# Designing a minibinder against a SnoaL-like protein

The target is a SnoaL-like protein from Micromonosporaceae.

Target sequence: MTDQNPLTTVPFQATAEQTRELLDWFDRYDAYARDLDTAAMADMGRFPLTVTTNDSRGECVTQQWDRDTFVQSMSMAATSAAISNLRHPAFLNADLAVVVTDSTVTTDGQTLHMRYADVMAKVAGEWRFTAMIQAGWGDLLNQ

Starting minibinder: MKKSALEIVKDLAKRQLPKAGEEFEKELDKIDDPRELSRFLAEEAKKNPSKRRAFFFLIRFVGQLLLD

In silico complex, binder last:
Amino acid sequence: MTDQNPLTTVPFQATAEQTRELLDWFDRYDAYARDLDTAAMADMGRFPLTVTTNDSRGECVTQQWDRDTFVQSMSMAATSAAISNLRHPAFLNADLAVVVTDSTVTTDGQTLHMRYADVMAKVAGEWRFTAMIQAGWGDLLNQ
Amino acid sequence: MKKSALEIVKDLAKRQLPKAGEEFEKELDKIDDPRELSRFLAEEAKKNPSKRRAFFFLIRFVGQLLLD
């Protein structure tokens, strides 16, 4: 028979309302992205924003982006692609979460998948991106 | 049969950058390794900074194929 260790605590569990608030926040971000409103997208970030990625050689690349760098880099080209995002938040506490996004992109009858993560924090009561975790951007960023 | 993700990305690159020409397409067609494709697209982005957004879009998908 195993007793519970009295020094352990249950990890933080977000309520349904906390989870919905963050997912609704991402729905607003996605709407700005669809409208190509990169200024509005940038207003949802906290700068300097950390970008962590790797390159084709497996080397870690870490950068700090200011707002202008975000706007220049996150501008989307016009595309006929249909994009569907599914987000999986993991709250570390009420004001800090890691959100993994699974994207399905359909173009010309072909389907592509990508996965990335964001670190989200409440800053003065408002959710903000504080970091982006992207796979494989390093060859482009190491210029 | 169903195209691989690598083949789909190469098709997208050809459509997004049609002015890159026959040499771009010939070089692209030789590539069958995602690591090599990532490096090729990064070098092409240096040559064509006005197309940076298209290259950024493409490399997002190649990044999912890198093995390390």

All structures and binding outcomes here are computed predictions, not experimental measurements.

Trial 1. R39E+R60F ranks worse than the starting design. In the binder's third helix, Glu39 keeps Arg39's hydrogen bond to target Ser56 but loses a backbone hydrogen bond to Asp139. In the fourth helix, Phe60 packs against target Met114 and Trp137, as arginine does, and adds Tyr116. Both mutations remove a positive charge, and either could be responsible.

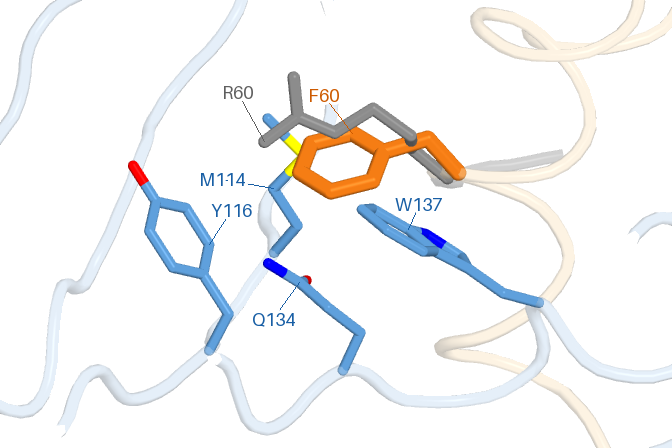
R60F beside target Met114, Tyr116, Gln134 and Trp137, with the old side chain gray, the new one orange and target residues blue. Here and below, any dashes link polar atoms that lie close in one sampled model; only those that persist from model to model count as bonds in the text.

Trial 2. I59V comes out ahead in the prediction and becomes the current lead. Ile59, in the fourth helix, touches target Leu140, while valine reaches Trp137 too. Binder Arg52 and Arg53 also gain contacts with target Ser73, suggesting that the smaller side chain lets the helix settle closer.

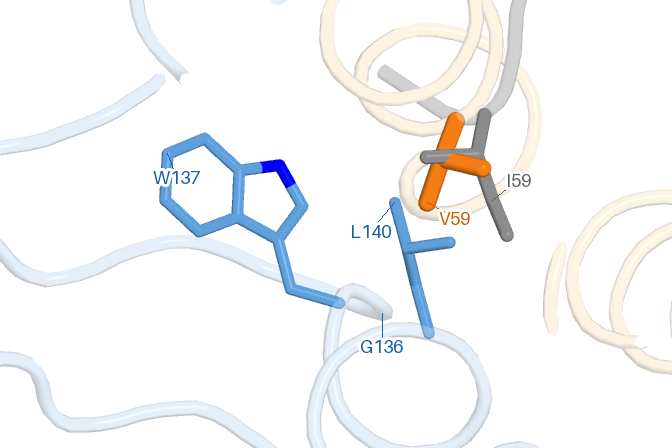
I59V with target Gly136, Trp137 and Leu140.

Trial 3. L41Y+R52T is a poorer predicted binder than the current lead. Binder position 41 only grazes target Leu140 with either side chain. Arg52, in the fourth helix, packs against target Gln72 and Ser73 and hydrogen-bonds to the serine, whereas threonine makes no lasting contact. That lost reach is the likelier cause, though it is not tested alone.

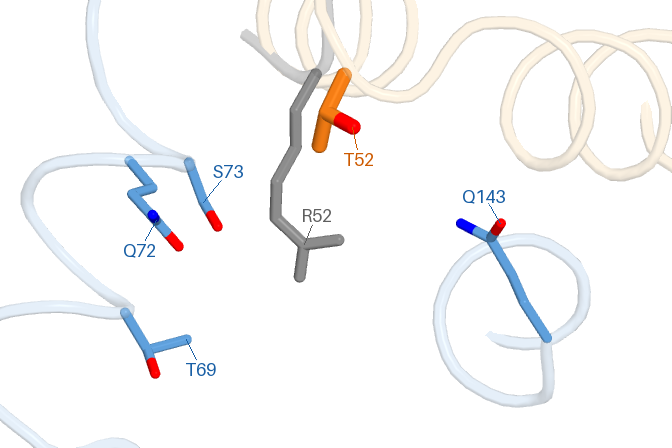
R52T with target Thr69, Gln72, Ser73 and Gln143.

Trial 4. A42M+F56L+Q64Y ranks far worse, with no reliable bound structure to inspect. In the current lead, Ala42 rests on target Asp139, Phe56 sits among Trp65, Ser73, Trp137, Leu140 and Leu141, and Gln64 lies against Met114. Shrinking the central aromatic while enlarging the other two may spoil the fit.

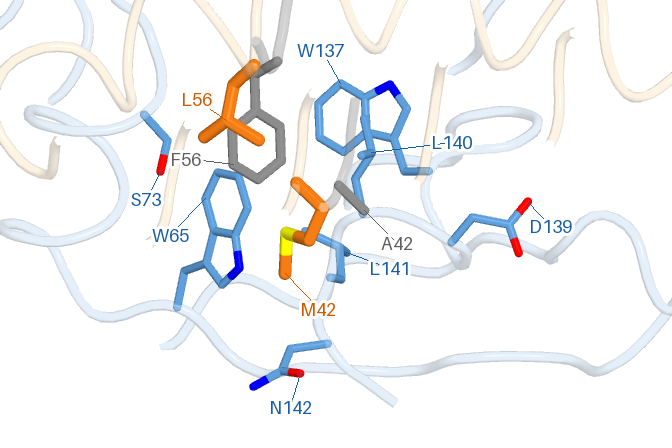
F56L and A42M with target Trp65, Trp137, Asp139, Leu140 and Leu141.

Trial 5. With K46M+R60V, predicted affinity decreases sharply, and the binder's placement is again uncertain. Its Lys46 normally touches only target Gln143. Arg60 does much more in the current lead, lying along target Met76, Met114, Tyr116 and Trp137 and hydrogen-bonding to Gln134. Valine is too short and nonpolar to do both jobs, making it the main suspect.

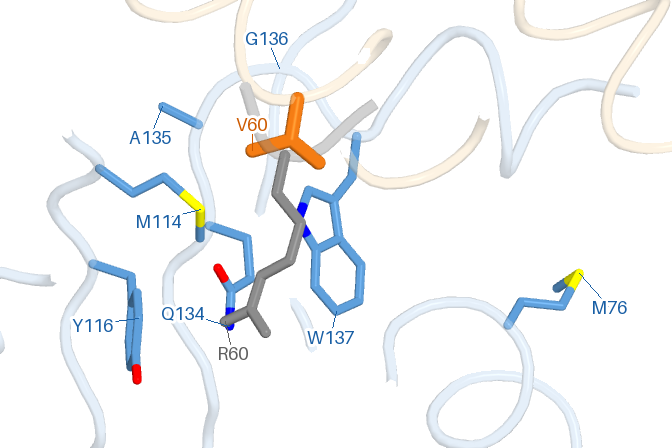
R60V with target Met76, Met114, Tyr116, Gln134 and Trp137.

Trial 6. Q16G+R60A comes out far behind in the prediction. In the first helix, glycine gives up Gln16's contacts with target Ala78 and Thr79, and may also loosen the helix. Ala60 merely brushes the surface arginine covered and cannot hydrogen-bond to target Gln134. The whole binder shifts, losing contacts at its Val9 and Arg52.

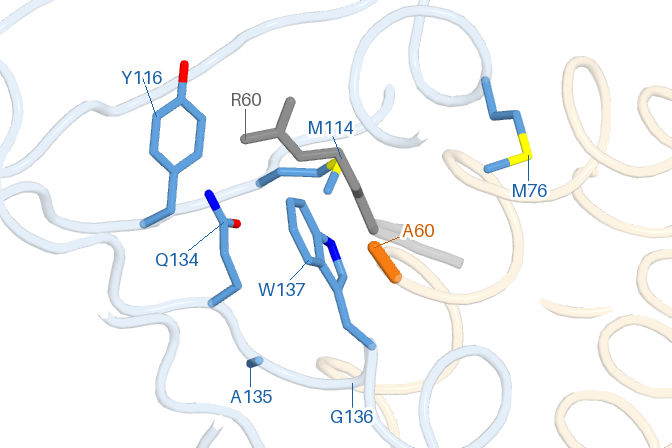
R60A with target Met114, Tyr116, Gln134 and Trp137.

Trial 7. R15K ranks about the same, so the current lead stays. Lysine at this first-helix position keeps the salt bridge to target Asp108 but drops arginine's hydrogen bond to Thr107. That hydrogen bond appears dispensable when the charge pair remains.

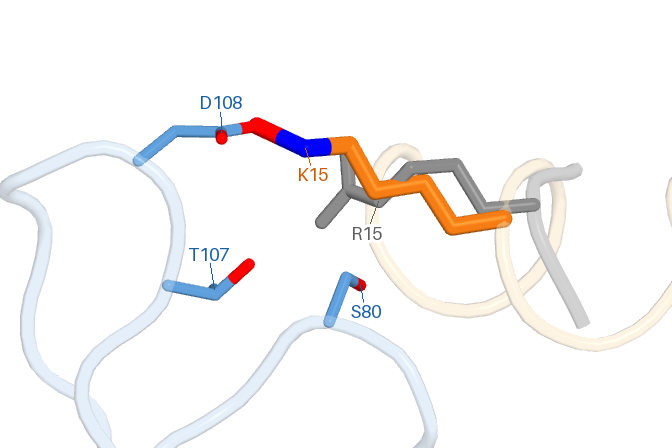
R15K with target Ser80, Thr107 and Asp108.

Trial 8. F56D is predicted to destabilize the complex severely. Of the target residues surrounding Phe56, aspartate touches only Leu140, and binder Arg52 loses its hold on target Gln72 and Ser73. A short, charged side chain probably leaves this largely hydrophobic pocket unfilled and is costly to pull out of water.

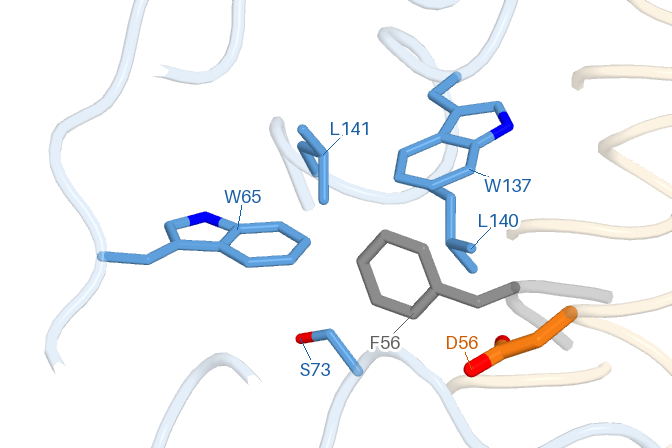
F56D with target Trp65, Ser73, Trp137, Leu140 and Leu141.

Trial 9. Q64A leaves predicted affinity essentially unchanged and is not kept. Near the end of the fourth helix, alanine still packs against target Met114, while glutamine's hydrogen bond to the Arg115 backbone disappears. That bond evidently adds little, perhaps because water can replace it.

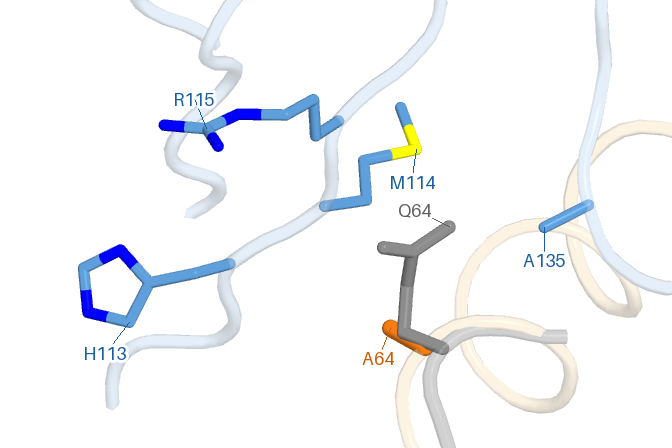
Q64A with target His113, Met114, Arg115 and Ala135.

Trial 10. R60P is a much poorer predicted binder. Proline retains only target Met114 from Arg60's partners, and binder Arg52 and Arg53 lose some packing too. This single mutation shows that the position is sensitive, though proline's tendency to disrupt helices may add to the cost of removing arginine.

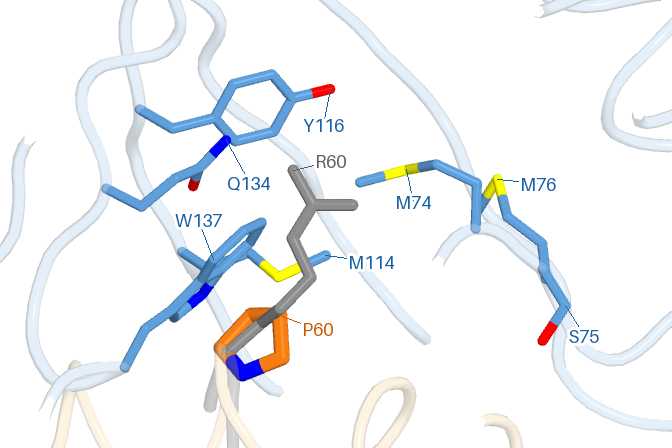
R60P with target Met76, Met114, Tyr116, Gln134 and Trp137.

Trial 11. R35Q+F56Q+R60V ranks far worse and yields no trustworthy binding arrangement. Arg35, in the third helix, normally rests on target Ser56. The other two mutations put a polar amide in the hydrophobic pocket and remove Arg60's long reach, and either could plausibly undo the interface.

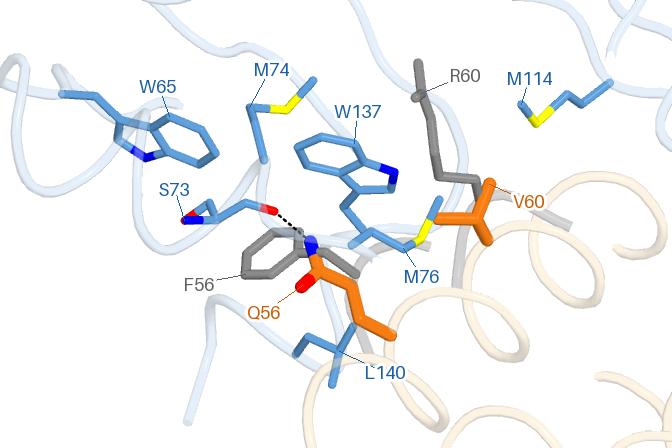
R60V and F56Q with target Trp65, Ser73, Met114, Trp137 and Leu140.

Trial 12. S38N+R53K is predicted to stabilize the complex, and both mutations enter the current lead. In the third helix, Asn38 keeps serine's hydrogen bond to target Asp139, and its longer amide adds one to the Gly136 backbone. In the fourth, Lys53 preserves arginine's hydrogen bond to target Thr38 and packing along Ser73 to Ser75, trading a backbone hydrogen bond at Val71 for contact with Gln72. Either mutation could supply the gain.

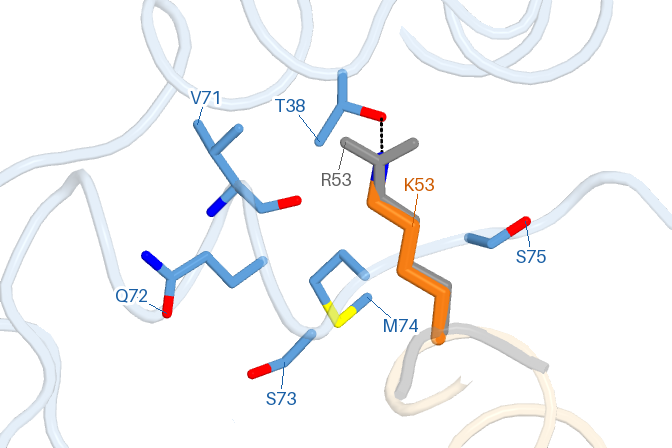
R53K with target Thr38, Val71, Gln72, Ser73, Met74 and Ser75.

Trial 13. A42S+F56Y+R60K falls far behind the current lead in the prediction. Ser42 keeps alanine's contacts, but Tyr56 loses target Trp65, Trp137 and Leu141, and Lys60 loses Tyr116 and the Gln134 hydrogen bond. Tyrosine's hydroxyl may not fit the pocket, and lysine's charge may be no substitute for arginine's flat guanidinium group, though the effects cannot be separated.

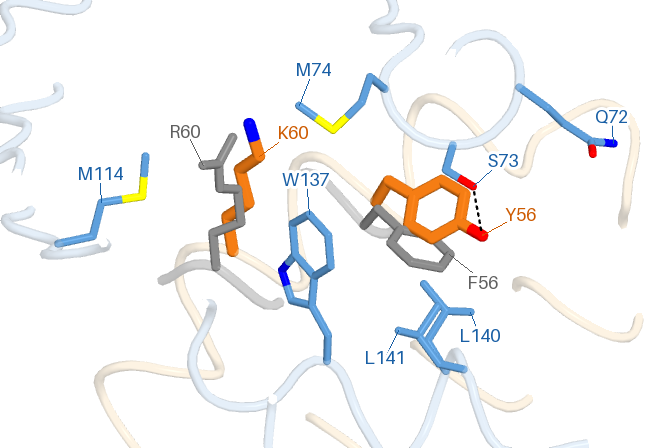
F56Y and R60K with target Ser73, Met114, Trp137, Leu140 and Leu141.

Trial 14. Predicted affinity decreases with L12V+F56L. Position 12, in the first helix, only skims target Thr107 and Leu112 before and after. Leu56 holds on to target Ser73, Trp137 and Leu140 but no longer reaches Trp65 or Leu141. Leucine has suitable chemistry but seems too small for the pocket.

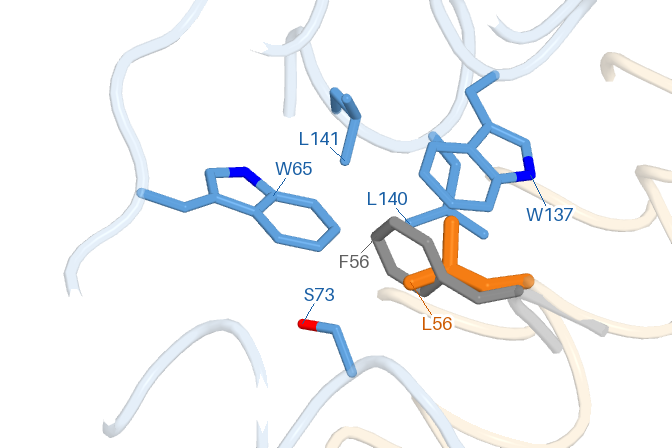
F56L with target Trp65, Ser73, Trp137, Leu140 and Leu141.

Trial 15. R35S ranks better and is carried forward. Serine makes only glancing contact with target Ser56, where arginine packed. Elsewhere, binder Leu67 gains contact with target Arg57, and Lys53 loses its hydrogen bond to Thr38. These contacts do not clearly explain the gain, though less positive charge near the loop carrying Arg57 might help.

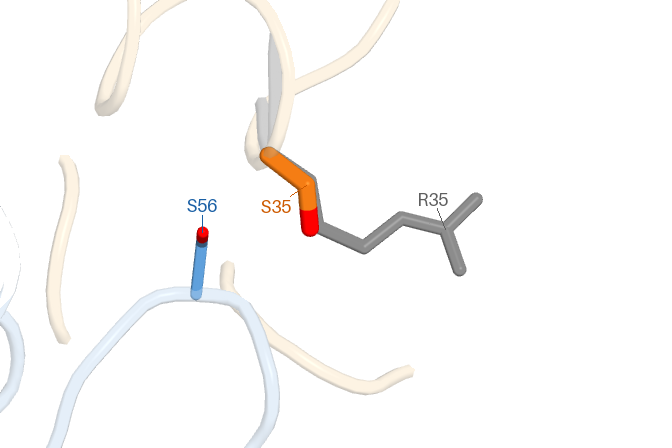
R35S with target Ser56.

Trial 16. A5N+V9I+Q16L is a better predicted binder, and all three first-helix mutations join the current lead. Asn5, like alanine, is barely in contact, while Ile9 presents a larger hydrophobic side chain to target Leu112, which valine already touches. Leu16 gives up target Thr79 and brushes Met76, against which binder Lys53 now packs. No single mutation can take the credit.

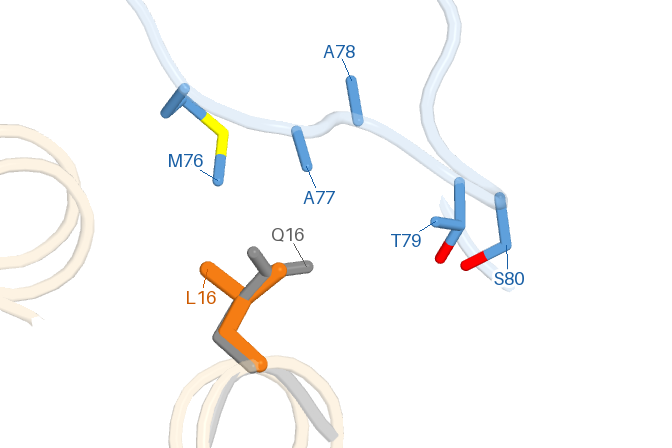
Q16L with the target stretch from Met76 to Ser80.

Trial 17. R52M comes out behind in the prediction. Methionine touches target Leu140 in place of Gln72 and Ser73, losing the hydrogen bond, while binder Ala42 and Val59 lose their own packing on Leu140. Together with trial 3, this suggests that position 52 needs a polar tip as well as length.

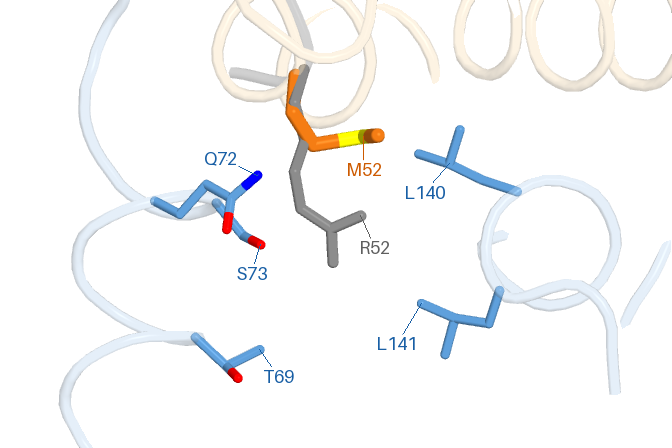
R52M with target Gln72, Ser73, Leu140 and Leu141.

The best design comes from trial 16 and carries A5N+V9I+Q16L+R35S+S38N+R53K+I59V. It ranks far better than the start, and its interface is predicted with confidence.

Final minibinder: MKKSNLEIIKDLAKRLLPKAGEEFEKELDKIDDPSELNRFLAEEAKKNPSKRKAFFFLVRFVGQLLLD

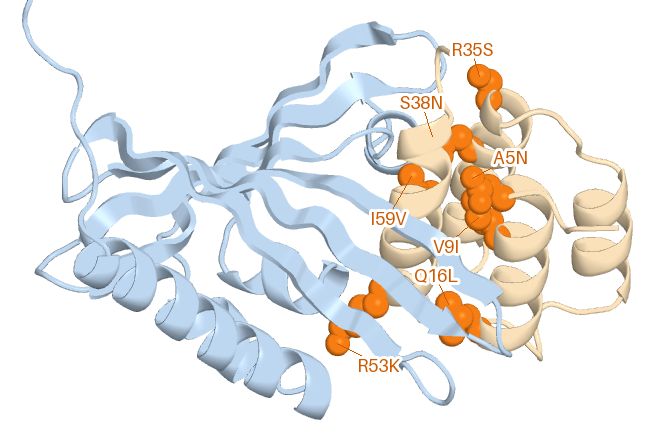
The final complex, with the target pale blue, the binder pale orange and side chains that differ from the start as orange spheres.

The predictions favor an interface built on the binder's fourth helix. Phe56 fills the hydrophobic pocket formed by target Trp65, Trp137, Leu140 and Leu141, with valine preferred over isoleucine at nearby position 59. Arg60 lies across target Met114, Tyr116 and Trp137 and hydrogen-bonds to Gln134, while Arg52 reaches Ser73 with its polar tip. Binder Phe57 and Phe61 add hydrophobic packing, though neither was varied.

Around this core, the best-ranked design places isoleucines 8 and 9 against target Leu112, a positive side chain at 15 by Asp108, Asn38 by Gly136 and Asp139, Lys53 along Gln72 to Met76, and a small serine at 35. Position 15 accepts lysine and position 64 accepts alanine. The predictions argue against shortening Arg52 or making it nonpolar, and above all against replacing Phe56 or Arg60, since every design that changes either one ranks worse.